Side-chain replacements in a nanobody designed against a DUF7848 domain-containing protein

Target, a DUF7848 domain-containing protein: MTRATYRFREHTLTPDTDKPTLHAMECQACGQASTGSADPTDGTRWAADHLKANPGHLTYQEHIERSYRFEPGAWQ

Starting nanobody binder, numbered sequentially along the chain: EVQLQASGGGLVQAGGSLRLSCAASRSLVFYVLTGWYRQAPGKQRELVASIDRNRSTDYPDSVKGRFAISRDNAENTVYLQMNSLKPEDTAVYYCNTIDQNGDQFWGQGTQVTVSS

In silico complex, binder last:
Amino acid sequence: MTRATYRFREHTLTPDTDKPTLHAMECQACGQASTGSADPTDGTRWAADHLKANPGHLTYQEHIERSYRFEPGAWQ
Amino acid sequence: EVQLQASGGGLVQAGGSLRLSCAASRSLVFYVLTGWYRQAPGKQRELVASIDRNRSTDYPDSVKGRFAISRDNAENTVYLQMNSLKPEDTAVYYCNTIDQNGDQFWGQGTQVTVSS
Repeated sequence: MTRATYRFREHTLTPDTDKPTLHAMECQACGQASTGSADPTDGTRWAADHLKANPGHLTYQEHIERSYRFEPGAWQ
Repeated sequence: EVQLQASGGGLVQAGGSLRLSCAASRSLVFYVLTGWYRQAPGKQRELVASIDRNRSTDYPDSVKGRFAISRDNAENTVYLQMNSLKPEDTAVYYCNTIDQNGDQFWGQGTQVTVSS
């Protein structure tokens, strides 16, 4: 008997290079936030400056936005 | 693309209050300006409230003191509290947001009807 062959296509979830990962810091005391940036140190610098201007604002949340897409692989 | 879902419209008597909600599918922290617009039949769409990422707000004189916009980043929602409603406030209300590139995104409208 001839063995049957079966083909399938794997898909890999990869970062979408057409869209940057963005980072922003949000002050939890007042709700002000840094500008979204591909460089996360822009947000941490903003937070440090914000604390200097607002000494009691101790708590911050980082928001991260990442985009992904599936890439089809070769037929197997 | 951000998806915006406006809700909370309805029928209310003059002098009453309503609260509109605009839920976003992406974090509004990354958007420069979010706001509410309204359009009555035969009229141009007009801004009624805006809030930026620093929570600075803006209102036209026609609603100042009666309407208040607020943003809840944890719930990813912008609200419009409408008080002391007048028949002239009857319109379809739309929420809108502007990204860092200046592109605008609109929600579907919610009808507000104020009866005398």

All structures and effects on binding came from computational prediction, and none was measured.

1. The first round made Y31F in the binder's CDR1 and R53N in CDR2. Tyr31 had no stable target contact, while Arg53 lay against target Thr35 and hydrogen-bonded to it. As modelled, the pair was a gain for binding, and the variant became the parent sequence. Asn53 formed a backbone-to-backbone hydrogen bond with target Ala33. Elsewhere, binder Arg26 gained packing against target Glu65, and binder Ser27 lost its hydrogen bond to target His63. The shorter Asn53 may have let the backbones approach, although neither replacement was tested alone.

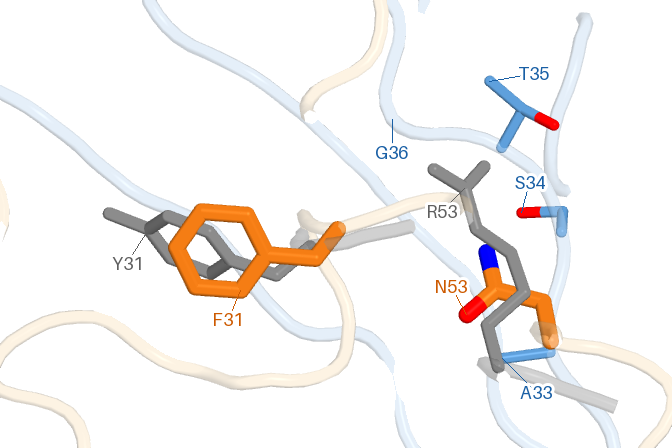
R53N and Y31F near target Ala33 to Gly36, with old side chains gray, new ones orange and target residues blue. These views use one predicted model apiece and draw its polar contacts as dashes; some don't hold up in repeat predictions, and the text doesn't count them.

2. N54Q lengthened a CDR2 residue whose backbone hydrogen-bonded to target Gln32. The variant was predicted to associate more readily than the parent sequence and was carried forward. Gln54 kept that bond, rested against target Gln32 and added a hydrogen bond to the backbone of target Ala33, probably because the extra methylene extended the amide's reach.

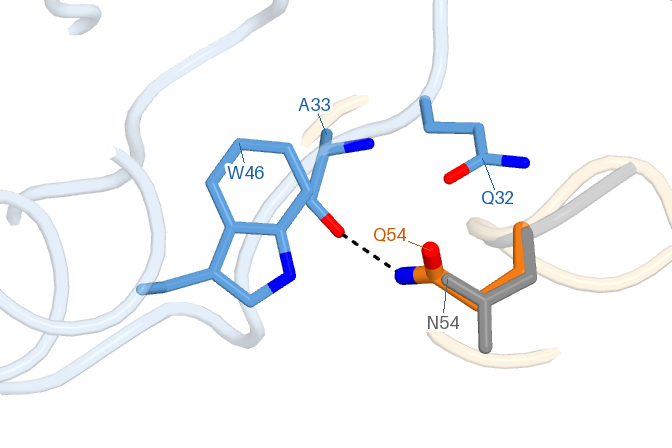
N54Q with target Gln32, Ala33 and Trp46.

3. F30Y added a hydroxyl to the CDR1 ring seated among target Leu22, His23, Ala24, Gly36, His63, Ile64 and Glu65. Applied to the parent sequence, it strongly disfavored predicted binding and was dropped. No reliable bound arrangement emerged. The site may have lacked room or a hydrogen-bond partner for the hydroxyl.

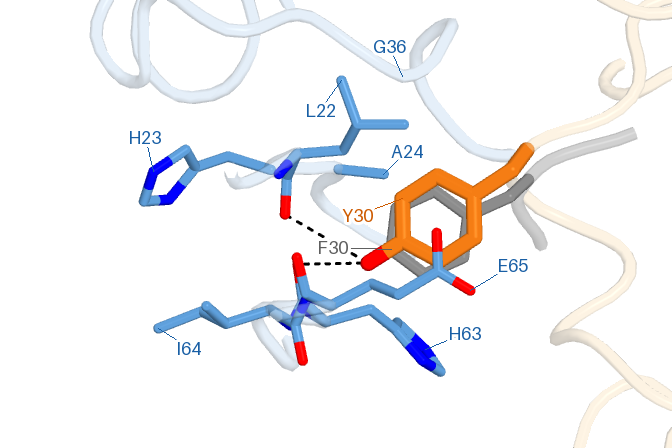
F30Y with target Leu22 to Ala24, Gly36 and His63 to Glu65.

4. This round combined F30V, N53L and Q100T. Binder Phe30 occupied the site around target Leu22, Asn53 bonded to target Ala33, and Gln100 in CDR3 grazed target Leu22, Thr35 and Gly36. For predicted binding, the set was very harmful and was discarded. The binder could not be placed with confidence. Loss of the aromatic ring or the Asn53 amide was a plausible cause, but the effects were inseparable.

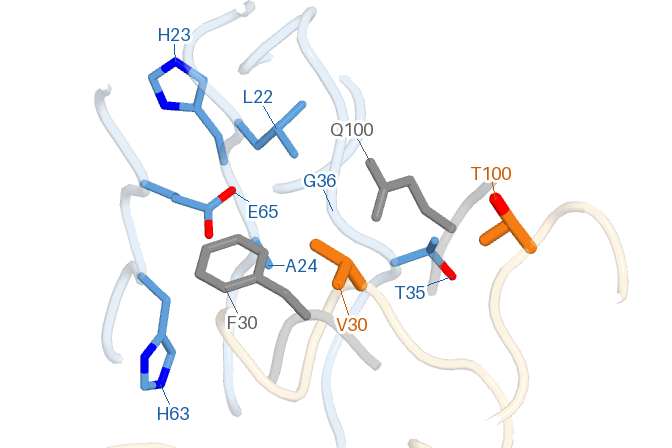
F30V and Q100T near target Leu22, Thr35, Gly36 and His63.

5. V29W, F30Y and N53F enlarged binder Val29, which lay against target His63, its neighbor Phe30, and Asn53, the partner of target Ala33. Computed binding went down sharply, and the set was rejected. The complex was too uncertain to interpret, though F30Y alone had sufficed for such a loss.

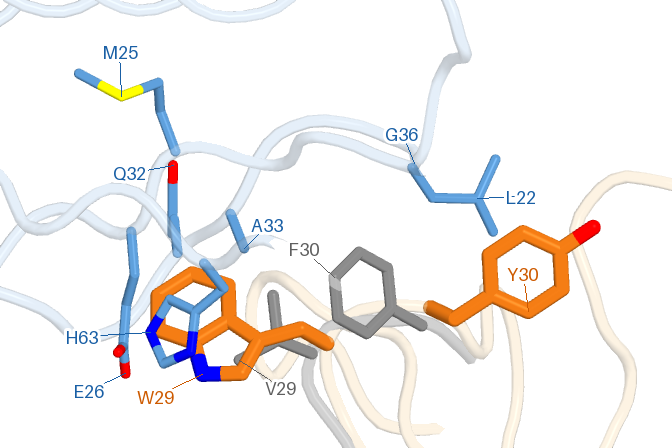
F30Y and V29W laid onto the parent's pose, near target Leu22, Glu26, Ala33 and His63.

6. R26H replaced the CDR1 arginine that lay along target Glu65 and formed a salt bridge with it. Once it was introduced, the modelled interaction weakened, so Arg26 stayed. His26 scarcely reached the glutamate, consistent with a shorter, mostly uncharged side chain being unable to sustain the ion pair.

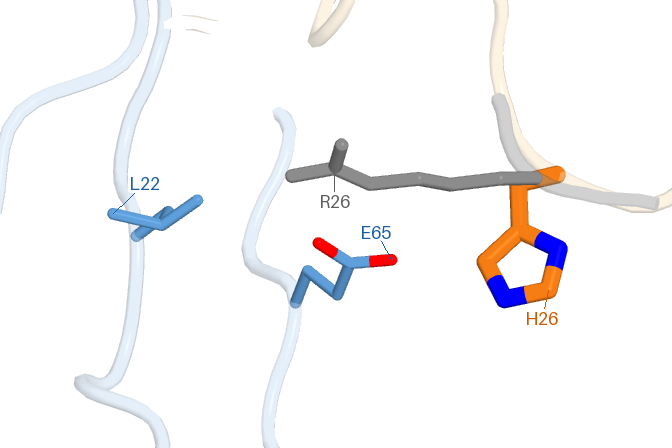
R26H with target Leu22 and Glu65.

7. Q54T and Q100F altered binder Gln54, bonded to target Gln32 and Ala33, and Gln100, loosely adjacent to target Leu22, Thr35 and Gly36. In the prediction, the pair was a large loss for binding and was not kept. No dependable pose remained to show whether the short, branched threonine or the bulky phenylalanine was responsible.

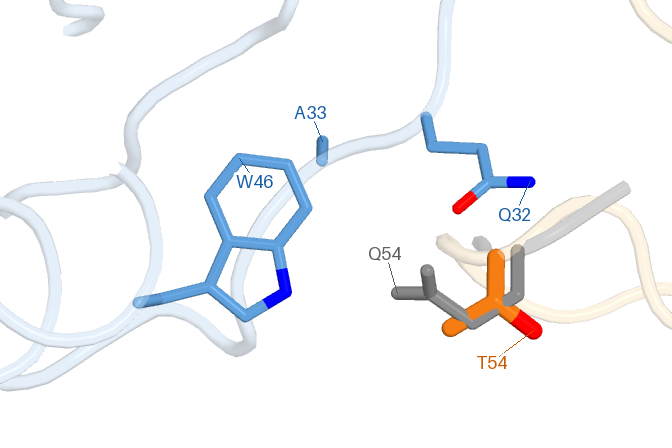
Q54T with target Gln32, Ala33 and Trp46.

8. R55K changed the CDR2 arginine that hydrogen-bonded to the target backbone at Cys30 and Gly31 and rested on the glycine. The variant was expected to associate about as readily as the parent sequence, which was retained. Lys55 kept the bond to target Cys30 and lay against Gly31 and Gln32, suggesting that either long, positive donor suited this loop.

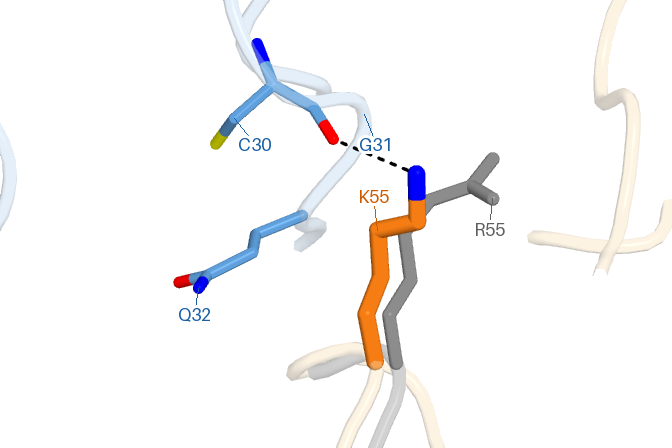
R55K with target Cys30, Gly31 and Gln32.

9. Q100E and G102D placed acids in CDR3, where Gln100 only skimmed the target and Gly102 had no lasting contact. Applied to the parent sequence, they were essentially binding-neutral in the model and were not adopted. Glu100 leaned on target Leu22 and Asp102 stayed clear, so this edge of the interface appeared to tolerate them without benefit.

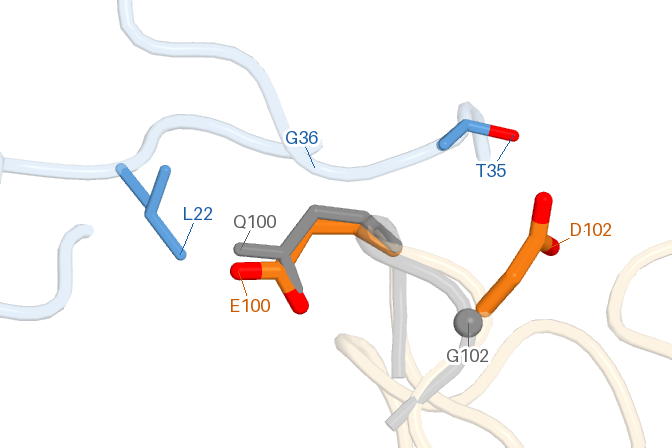
Q100E and G102D with target Leu22, Thr35 and Gly36.

10. V29F and F30Y changed adjacent CDR1 residues that both touched target His63. For modelled binding, the pair was severely harmful and was set aside. No trustworthy complex was obtained, as with every variant carrying Tyr30, so the effect of Phe29 itself remained unknown.

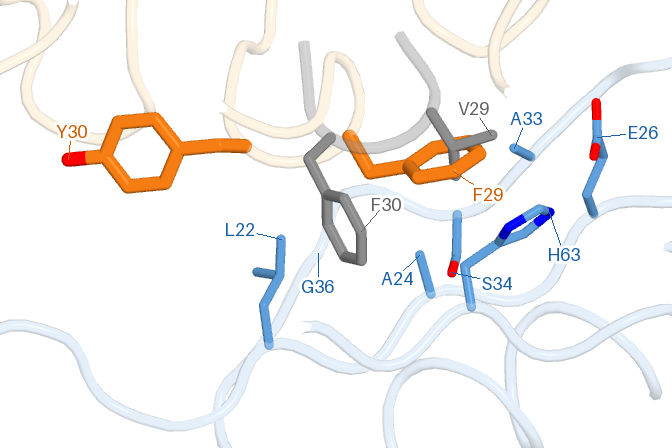
V29F and F30Y near target Leu22, Ala24, Ala33 and His63.

11. T34L in CDR1, D58N in CDR2 and D103N in CDR3 replaced residues with no persistent target contact. With these replacements, predicted binding went up, and all three entered the parent sequence. The new residues also stayed off the target, but binder Val29 and Asn53 now packed against target Ala33, and Asn53 bonded to the backbone of target Ser34. A shift in the loops or the removal of negative charge may have helped indirectly.

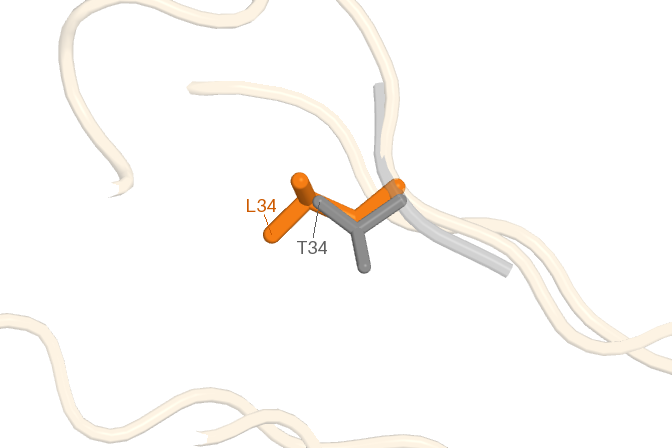
T34L, with no target residue close enough to be drawn.

12. S27T and N53I changed binder Ser27, which brushed target His63, and Asn53, which engaged target Ala33 and Ser34. Once they were introduced, the computed interaction weakened greatly, and both were dropped. Thr27 remained peripheral. Ile53 kept the backbone bond to target Ala33 and touched Thr35, but lost the bond to Ser34, as expected without an amide. Binder Arg26 and Val29 also lost packing, so the cause may have extended beyond position 53.

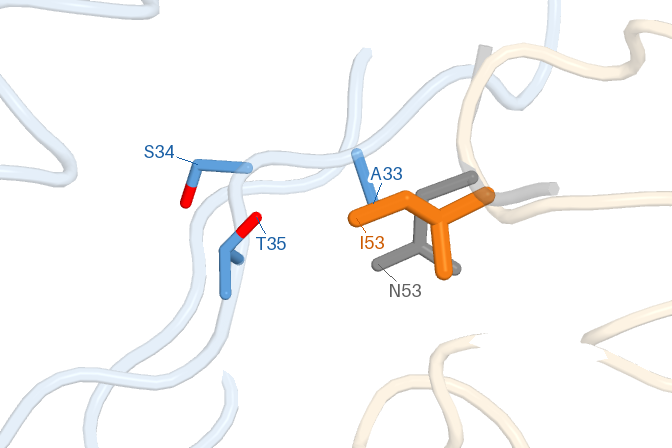
N53I with target Ala33, Ser34 and Thr35.

13. F30V and R55K replaced the binder's most broadly packed ring and the arginine bonded to target Cys30 and Gly31. As computed, the pair was a major loss for binding and was rejected. Val30 reached only target Leu22, while Lys55 behaved as in round 8. A new backbone bond between binder Val29 and target Gly36 did not compensate. Because R55K alone had been neutral, underfilling of the Phe30 site was the likely cause.

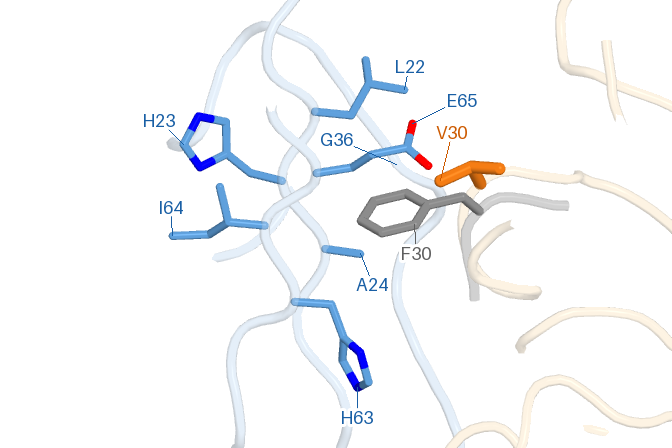
F30V with target Leu22 to Ala24, Gly36 and His63 to Glu65.

14. Q54L and R55H altered the CDR2 residues hydrogen-bonded along the target loop from Cys30 to Ala33. The variant was predicted to associate less readily than the parent sequence and was not kept. Leu54 packed against target Gln32 and Trp46 but lost the Ala33 bond, and His55 bonded to target Gly31 but not Cys30. Binder Asn53 also lost its bond to target Ser34. Added nonpolar contact apparently could not replace these hydrogen bonds.

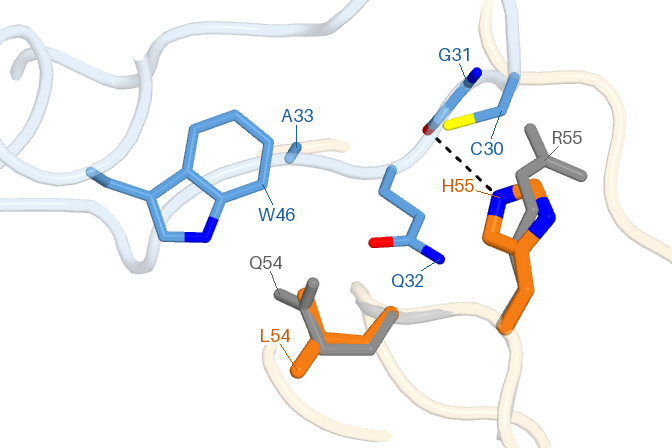
Q54L and R55H with target Cys30 to Ala33 and Trp46.

15. Q54N, R55G and N103D shortened the same CDR2 pair and restored an acid at a CDR3 position away from the target. Applied to the parent sequence, they heavily disfavored modelled binding and were discarded. Asn54 kept only its backbone bond to target Gln32, a residue that Gly55 hardly touched. Lost bonds to the target loop probably mattered, although no replacement was isolated here.

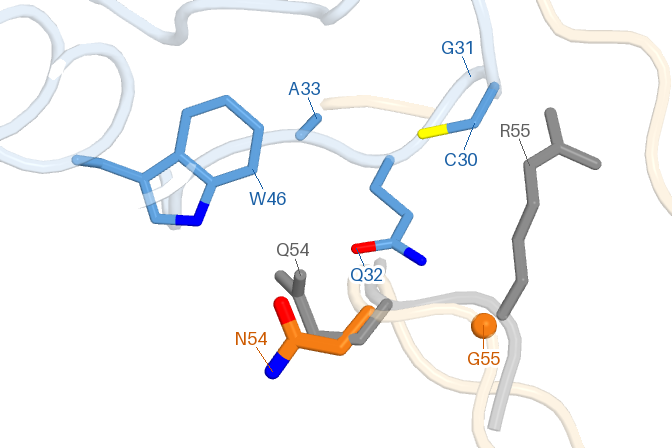
Q54N and R55G with target Cys30 to Ala33 and Trp46.

16. R26Y, V29I and V32S were made in CDR1. Arg26 had paired with target Glu65, Val29 had contacted target Ala24, Ala33 and His63, and Val32 had grazed target Thr35. For predicted binding, the set was very harmful and was dropped. Tyr26 still touched and hydrogen-bonded to target Glu65 but made no salt bridge, Ile29 met target Glu26 and His63, and Ser32 had no stable contact. Binder Gln54 also lost its hydrogen bonds, suggesting that a disturbed CDR2 compounded the missing charge.

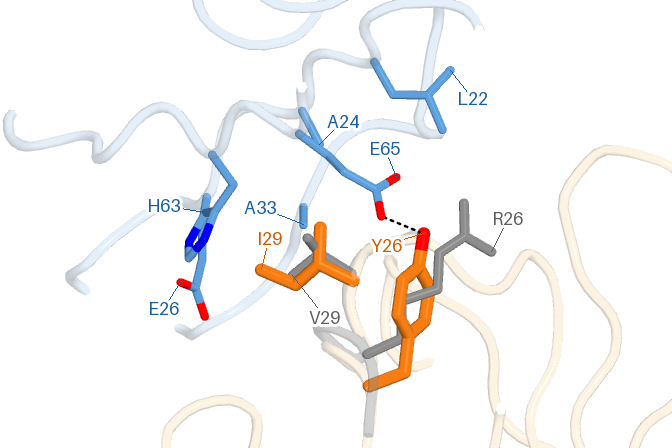
V29I and R26Y near target Ala24, Glu26, Ala33, His63 and Glu65.

17. V29Y and Q100L changed binder Val29, set among target Ala24, Ala33 and His63, and the lightly engaged Gln100. Computed binding went down, leaving the parent sequence unchanged. Tyr29 hydrogen-bonded to target Glu26 and His63, and Leu100 packed against target Leu22 and Gly36. However, binder Gln54, Arg55 and framework Asn73 lost bonds to target Gln32, Cys30 and Glu26, respectively. The new contacts seemed to form at the expense of existing ones.

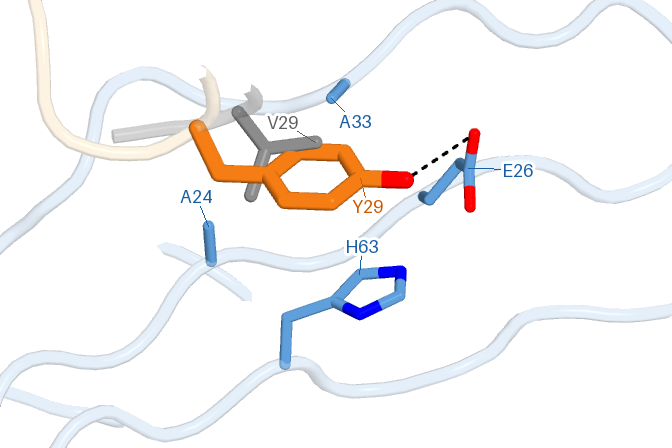
V29Y with target Ala24, Glu26, Ala33 and His63.

18. V32P replaced a CDR1 residue in marginal contact with target Thr35. Once it was introduced, the predicted interaction weakened greatly, so Val32 stayed. Pro32 made no lasting contact, and binder Arg26 and Val29 lost packing against target Glu65 and Ala33, respectively. Proline restricts the backbone and lacks an amide hydrogen, so it may have distorted the loop.

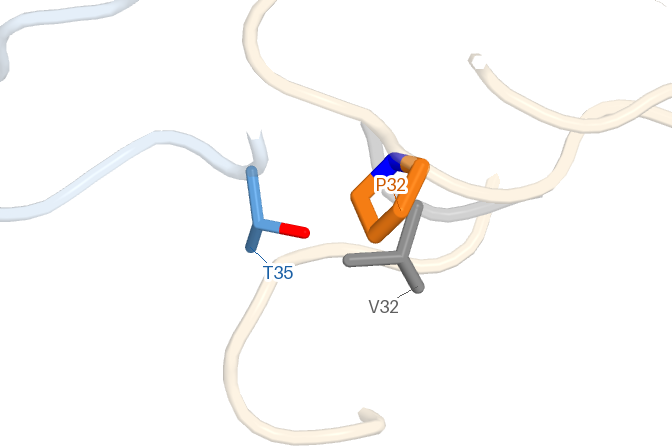
V32P with target Thr35.

19. R26H and Q100D replaced the binder's salt-bridge partner for target Glu65 and the glutamine near target Gly36. As modelled, the pair was a large loss for binding and was rejected. His26 and Asp100 only brushed those residues. The broken salt bridge probably contributed, as in round 6, but the contacts did not explain the greater loss.

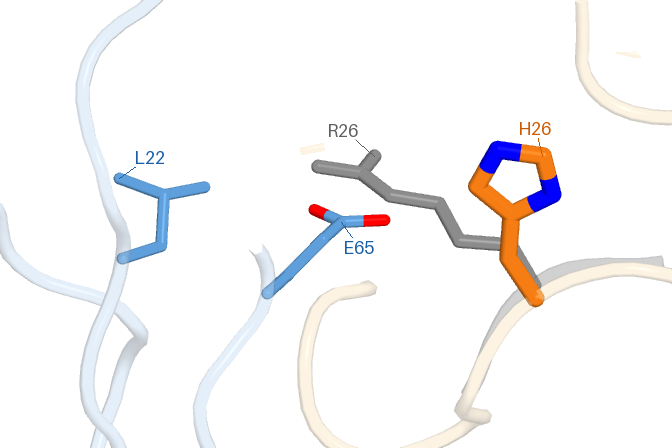
R26H with target Leu22 and Glu65.

The best design came from round 11 and carried Y31F, T34L, R53N, N54Q, D58N and D103N. Its interface was confidently modelled, and its predicted binding was far better than that of the starting nanobody.

Final sequence: EVQLQASGGGLVQAGGSLRLSCAASRSLVFFVLLGWYRQAPGKQRELVASIDNQRSTNYPDSVKGRFAISRDNAENTVYLQMNSLKPEDTAVYYCNTIDQNGNQFWGQGTQVTVSS

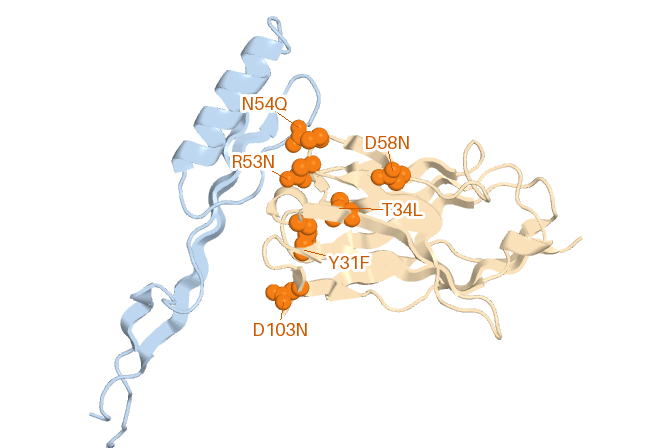
The final complex, with the target pale blue, the binder pale orange and side chains that differ from the start as orange spheres.

In CDR1, the predictions favored phenylalanine at binder position 30 against the target strands bearing Leu22 and His63, a compact valine at 29, and arginine at 26 to pair with target Glu65. In CDR2, they favored hydrogen-bond donors able to reach the target backbone from Cys30 to Ser34: asparagine at 53, glutamine at 54, and arginine or lysine at 55. Framework Asn73 completed the interface at target Glu26, and binder Leu34, Asn58 and Asn103 helped as a group without steady contact. The predictions argued against hydroxylating or shrinking Phe30, removing the charge at 26 or placing proline at 32. Combinations that enlarged residue 29 or made residue 53 or 54 nonpolar also fared poorly, even when they added contacts.